Interviewer: What surface does this antibody Fv cover on its target, late endosomal/lysosomal adaptor and MAPK and MTOR activator 5 from Hanseniaspora?

The target sequence is: MSVDLQQIDLTKLIPHAIGHIAFDENKKIVNCSGIGIERSKNLEEIDQLNDIEVEDNFALIEQGPVKIYIYRNEGQTVAVYSYTGN

The starting heavy and light chains are: VH: EVQLVESGGGLIQPGGSLRLSCAASGLDFDKNRMSWVRQAPGKGLEWVSVLWANDETYYAGSVKGRFTISRDNSKNTLYLQMNSLRAEDTAVYYCARYDIIIFKMVWGQGTTVTVSS VL: DIQMTQSPSSLSASVGDRVTITCRASQSIYSLLNWYQQKPGKAPKLLIYAARRLQSGVPSRFSGSGSGTDFTLTISSLQPEDFATYYCQQWSSDDALTFGPGTKVDIK

Here is the predicted structure of the unmutated complex.
Amino acid sequence: MSVDLQQIDLTKLIPHAIGHIAFDENKKIVNCSGIGIERSKNLEEIDQLNDIEVEDNFALIEQGPVKIYIYRNEGQTVAVYSYTGN
Amino acid sequence: EVQLVESGGGLIQPGGSLRLSCAASGLDFDKNRMSWVRQAPGKGLEWVSVLWANDETYYAGSVKGRFTISRDNSKNTLYLQMNSLRAEDTAVYYCARYDIIIFKMVWGQGTTVTVSS
Amino acid sequence: DIQMTQSPSSLSASVGDRVTITCRASQSIYSLLNWYQQKPGKAPKLLIYAARRLQSGVPSRFSGSGSGTDFTLTISSLQPEDFATYYCQQWSSDDALTFGPGTKVDIK
């Protein structure tokens, strides 16, 4: 039994979450929330997230005060943005 | 240092047109959201329009169909074309830039538009 | 559309008082909320970003708290220069960067 990433609100599982983007293997956005709405409108954001290689379905990137938690399974990707800056 | 300087305001009669400009320095225009915000005399702040990095545009209902936001990346300049102006469009107009990496907005000093007979 | 409300709409307070202003969003905006101070004839000045982060150069008597839908700006000891109108602003939606209606603070 696989977990459908589109059915889980991963923003509630990540500390200090401020939004997310979910997209499929064709880089089509499934849904987004919070800052993910803005990030999905930046040029190349989805391409850059898709190009991140995951290990055990997971990756973590830092961009200044923002952490990006990437989970990828069966071609579906969820990026959760977390604000930890000060 | 990021700086935003608005210009193009003035006195205009109802039904007239104006184009506002916002010159930006210290940033790459095509990677950042740009917005116009206005404030009528004695009133609160009202969002007017946004231009996203992917060129999508959105407008407040009160200005939709009359105002057009645009940019010229070679000049690092944001524009607001205002047509069919009404007395209620009288306000100080600010351009604003939001930095999505550091979660801060930068504002210009504003340019005043007065619509009256 | 995310609608923002502020309470109170205005208040009068004495120097040294603790002042609390609240802001509520119609749906979760996470911590994507800023607070601004505006004095007559001036552009708005950023005080607090990301709900609780103090902007550089802003006195430590200002603080922000909250997440989700309910947010608070606190001035721990009101000073004469704090006479102003305070706005909250959400930036969690793609079509509106809506502001709260403002809270006017008069110093007695």

Designer: Numbering sequentially along each chain, it covers a hydrophobic patch around target I18, I35 and Y83, and a charged helical stretch carrying target E38, R39 and K41. All structures and binding effects here are computed rather than measured, and may be mistaken.

Interviewer: The first trial makes light L32->Y and D94->N. The leucine rests on target I18, G34 and I35, the aspartate on target I37. Is the pair beneficial, detrimental or neutral?

Designer: Predicted detrimental, so the starting design remains our template, the best so far. No reliable pose emerges. Tyrosine may crowd the hydrophobic patch, but either mutation could be responsible.

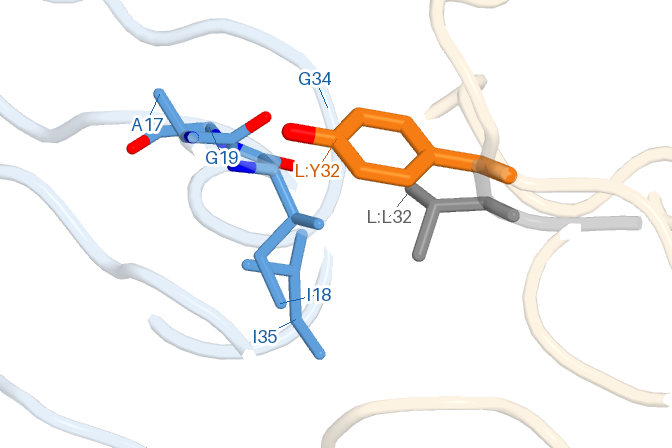
Light L32->Y is overlaid on the earlier pose by target A17, I18, G19, G34 and I35, with the old side chain gray, the new orange and the target blue. Each close-up shows one of several predicted models, with close polar atoms joined by dashes; the text goes by what most predictions agree on, which may be fewer bonds.

Interviewer: Heavy I101 grazes target R39, Q63, P65 and V66. Should I expect I101->Y to leave binding intact, or change it?

Designer: Leave it about intact, by prediction, so the template stays. The tyrosine only brushes target P65, probably burying too little surface to matter.

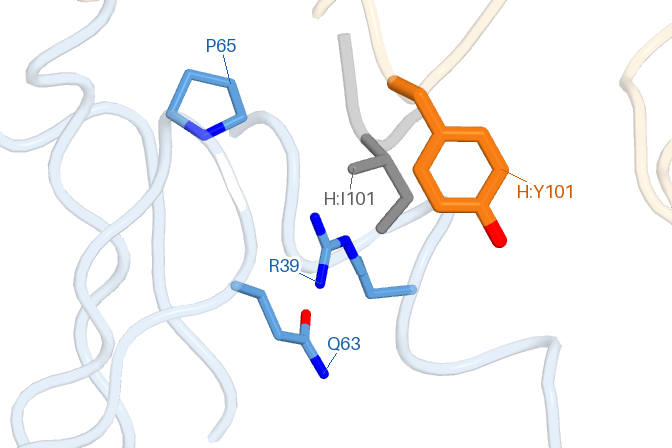
Heavy I101->Y is shown with target R39, Q63 and P65.

Interviewer: Heavy A53 lightly contacts target K41 and L43. Hypothetically, would A53->E make binding worse or better?

Designer: Worse in the model, so alanine stays. Without a dependable pose, contacts cannot explain it. A longer, charged side chain may fit poorly despite the nearby lysine.

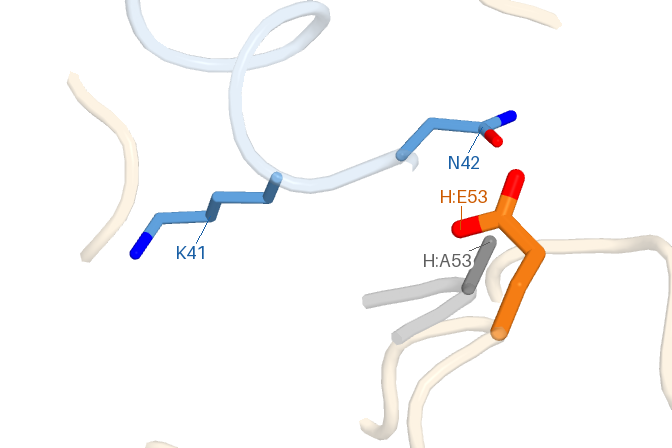
Heavy A53->E is shown with target K41 and N42.

Interviewer: Heavy W52 lies against target E38 and K41. Light R53 rests on target Y83 and hydrogen-bonds to the G85 backbone. Would heavy W52->Y with light R53->D make the binder better?

Designer: Probably, yes, and both enter the template. Heavy Y52 keeps the same partners with a smaller ring. Light D53 rests on target Y83 and hydrogen-bonds to it, while light Y49 gains a hydrogen bond to target N86. These bonds may explain the gain, though neither mutation is tested alone.

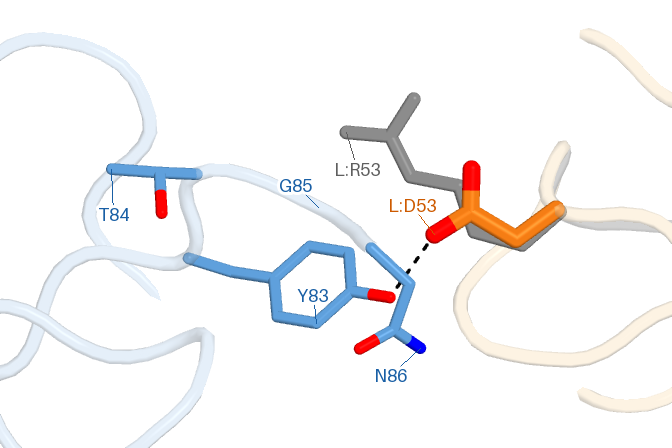
Light R53->D is shown with target Y83, T84, G85 and N86.

Interviewer: Heavy N54 leans on target K41, their backbones hydrogen-bonded, and light D94 touches target I37. How would you label heavy N54->G with light D94->N: beneficial, detrimental or neutral?

Designer: Detrimental, as computed, and the template stands. Light N94 keeps target I37 and hydrogen-bonds to K41, but heavy G54 has no lasting contact. Flexible glycine may loosen the loop, although light D94->N, present in both losing pairs so far, could also contribute.

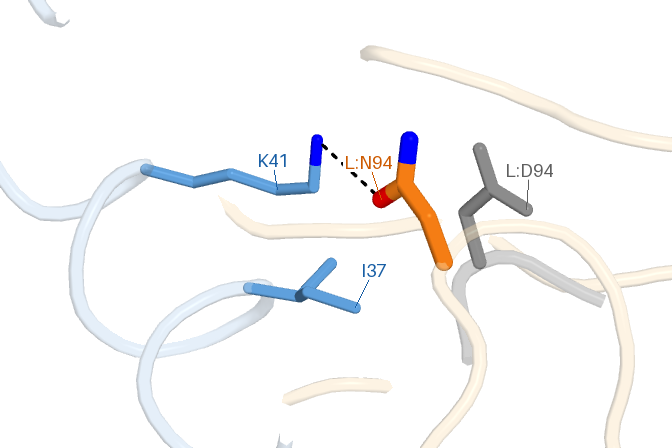
Light D94->N is shown with target I37 and K41.

Interviewer: Light Y30 covers target T11, I18, S33 and G34, hydrogen-bonding to S33. Would Y30->L preserve binding or change it?

Designer: Change it, much for the worse, the prediction says, so tyrosine stays. The variant finds no convincing pose. Leucine lacks both the broad ring and the hydroxyl, which probably suit this partly polar surface.

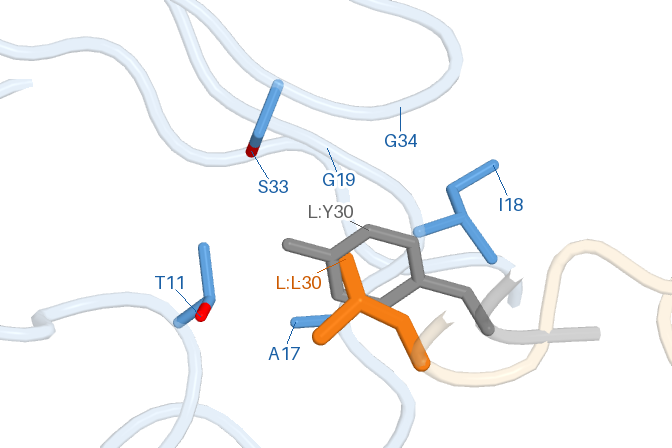
Light Y30->L is shown with target T11, I18, S33 and G34.

Interviewer: Heavy E56 lies against target K41 in a salt bridge. Would E56->R make binding worse or better?

Designer: Far worse in prediction, with no trustworthy pose, so the template is unchanged. Arginine likely replaces attraction to the lysine with repulsion.

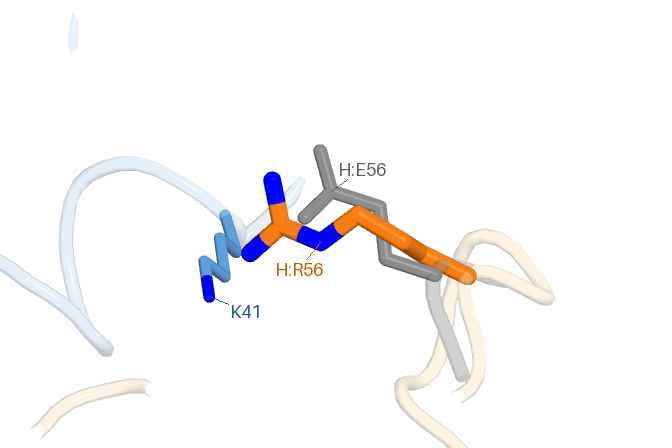
Heavy E56->R is overlaid on the earlier pose beside target K41.

Interviewer: Heavy I100 sits against target E38 and R39, and light Y30 still covers the patch around target S33. Would heavy I100->L with light Y30->L improve the binder?

Designer: Probably not; it looks worse, and neither is kept. Heavy L100 adds target I35 and a backbone hydrogen bond with R39, but light L30 merely skims target T11 and S33. Light Y49 trades target N86 for Y83, light A50 loses target Y83, and light R52 reaches target H16. Losing the tyrosine is the likely cost, given its effect alone.

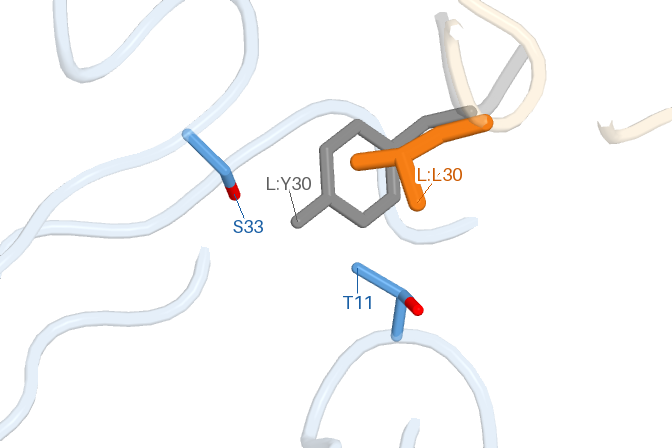
Light Y30->L is shown with target T11 and S33, the earlier binder overlaid on the new pose.

Interviewer: Choose a label for heavy I100->S, replacing that same isoleucine against target E38 and R39: beneficial, detrimental or neutral.

Designer: Predicted beneficial, and it joins the template. The serine settles against target I35. A small polar residue plausibly suits the charged neighbours better than a bulky hydrophobic one that screens them from water.

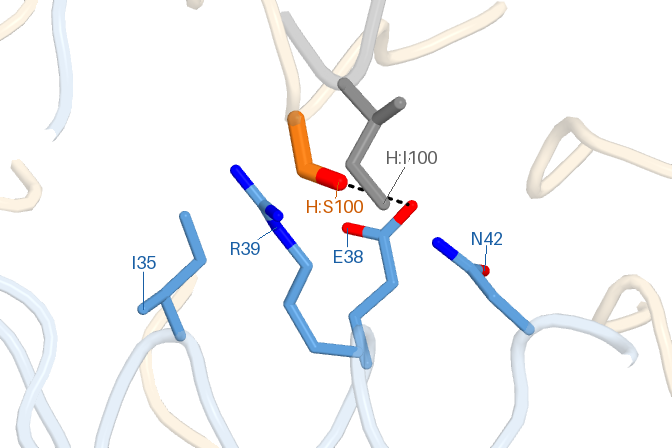
Heavy I100->S is shown with target I35, E38, R39 and N42.

Interviewer: Heavy R33 forms a salt bridge with target E38, while light S92 grazes target G34 and I37. Should heavy R33->A with light S92->P leave binding intact, or change it?

Designer: Change it for the better, as modelled, and both carry forward. Heavy A33 hardly reaches target E38, but light P92 fits against target I35 and E38. Target K41 gains contact with heavy Y58 and a salt bridge with light D95. Proline may stiffen its loop, or removing arginine may let the chains resettle; the pair cannot tell us which.

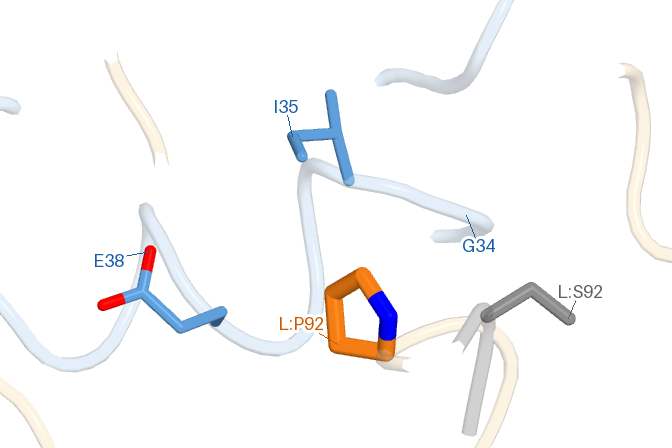
Light S92->P is shown with target G34, I35 and E38.

Interviewer: Heavy A53 now just brushes target K41. Would A53->P make binding worse or better?

Designer: Neither, by prediction, so the template keeps alanine. Proline meets target N42, and heavy S100 hydrogen-bonds to target R39, without evident benefit. A compact, uncharged residue seems tolerated where glutamate is not.

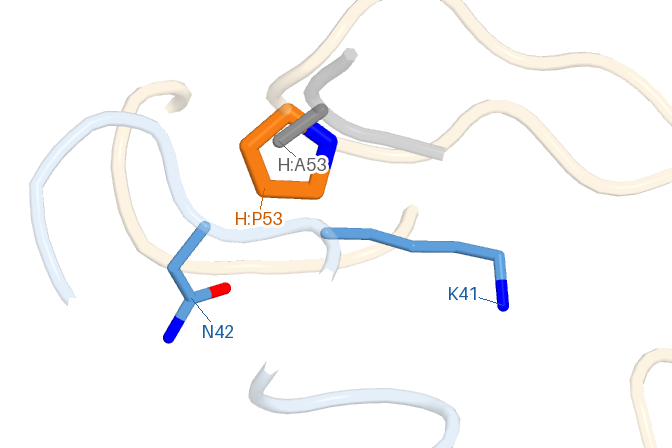
Heavy A53->P is shown with target K41 and N42.

Interviewer: Heavy N54 retains its backbone bond to target K41, and light S93 skims target G34 and I37. Would heavy N54->D with light S93->L make the binder better?

Designer: Probably not; it looks far worse, and the template holds. Light L93 rests on target G34. Heavy D54 still touches target K41 but loses the backbone bond. Heavy E56 trades close packing on that lysine for a salt bridge, heavy Y58 comes away from it, and light Y30 no longer lies against target S33. Both replacements of heavy N54 lose the backbone bond, suggesting it matters, though neither comes alone.

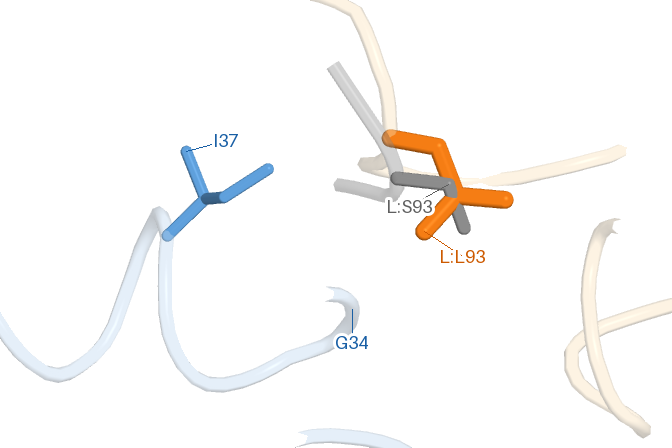
Light S93->L is shown with target G34 and I37.

Interviewer: Heavy I101 scarcely reaches target R39, and light S31 grazes target I18. Is heavy I101->Y with light S31->I beneficial, detrimental or neutral?

Designer: Predicted neutral, so neither is adopted. Heavy Y101 meets target R39 and Q63 and hydrogen-bonds to E45, light I31 covers target I18 and Y83, and heavy S100 bonds to target R39. Lost packing may offset this, between heavy Y58 and target K41 and between light Y30 and target S33.

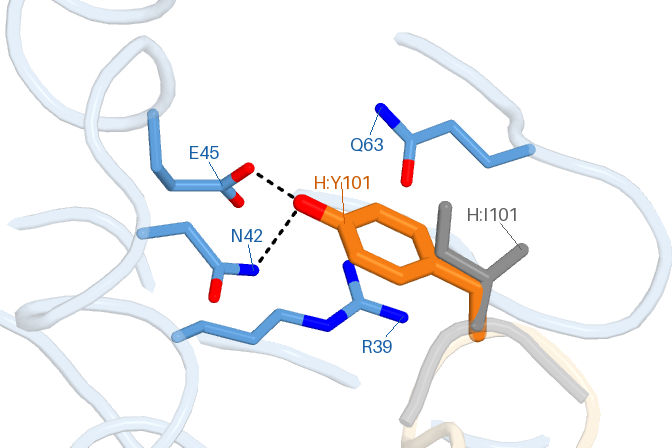
Heavy I101->Y is shown with target R39, N42, E45 and Q63.

Interviewer: Heavy F29 has no consistent target contact, and light D95 forms a salt bridge with target K41. Should I expect heavy F29->L with light D95->P to change binding?

Designer: Expect it to stay about intact, and the template remains. Heavy L29 also makes no lasting contact, while light P95 rests on target I37. Heavy E56 takes up a salt bridge with target K41, perhaps compensating for the lost one.

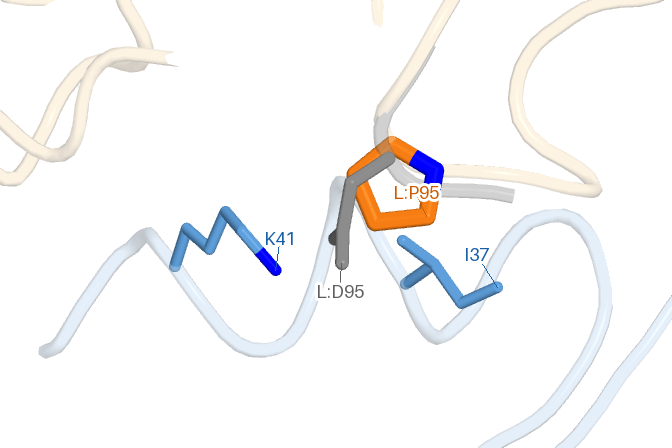
Light D95->P is shown with target I37 and K41.

Interviewer: Heavy S100 touches target I35 and now hydrogen-bonds to E38. Light Y49, in the framework, hydrogen-bonds to target N86. Would heavy S100->L with light Y49->L make binding worse or better?

Designer: Far worse, as computed, and neither is kept. Heavy L100 lies against target E38 and R39, with a backbone bond to R39, and light L49 meets target Y83. At target K41, heavy E56 gains a salt bridge and heavy Y58 swaps packing for a hydrogen bond. Losing the two hydroxyls may outweigh these contacts, but the effects cannot be separated.

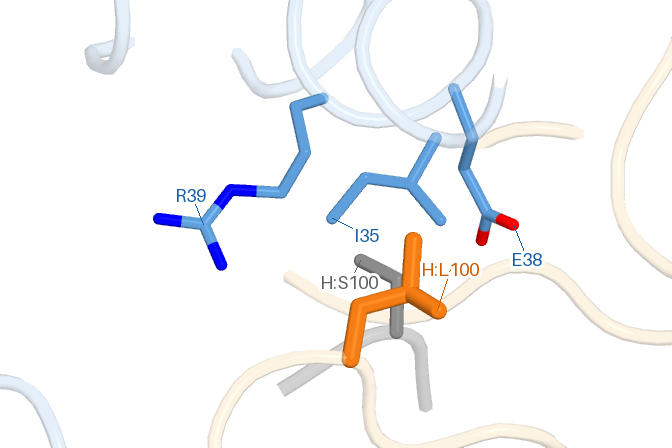
Heavy S100->L is shown with target I35, E38 and R39.

Interviewer: Which design comes out best overall?

Designer: The template carrying heavy R33->A, W52->Y and I100->S with light R53->D and S92->P. Its predicted binding is far better than the starting design's, with moderate confidence in the interface.

Its sequence is: VH: EVQLVESGGGLIQPGGSLRLSCAASGLDFDKNAMSWVRQAPGKGLEWVSVLYANDETYYAGSVKGRFTISRDNSKNTLYLQMNSLRAEDTAVYYCARYDSIIFKMVWGQGTTVTVSS VL: DIQMTQSPSSLSASVGDRVTITCRASQSIYSLLNWYQQKPGKAPKLLIYAARDLQSGVPSRFSGSGSGTDFTLTISSLQPEDFATYYCQQWPSDDALTFGPGTKVDIK

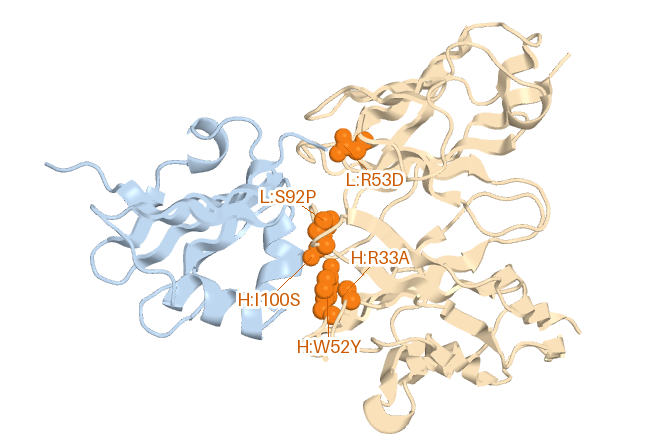
The whole final complex shows the target in pale blue, the binder in pale orange and side chains that differ from the start as orange spheres.

Interviewer: What does this target want from a binder?

Designer: The predictions favor hydrophobic cover over target I18 and I35, supplied by heavy F103 and light L32, with light P92 alongside. They favor tyrosine at light 30, offering a ring and a hydroxyl near target S33, and a small polar serine at heavy 100 near target E38. Light D53 and Y49 provide hydrogen bonds around target Y83 and N86. Target K41 is held by the heavy N54 backbone, aromatic heavy Y52 and Y58, and acidic heavy E56 and light D95.

They disfavor arginine at heavy 56, glutamate at heavy 53, leucine at light 30 and hydrophobic bulk at heavy 100. Paired trials also suggest caution in replacing heavy N54 or light L32, Y49 and D94. Extra contacts at the edges, as from heavy 53 or 101, bring no predicted gain here.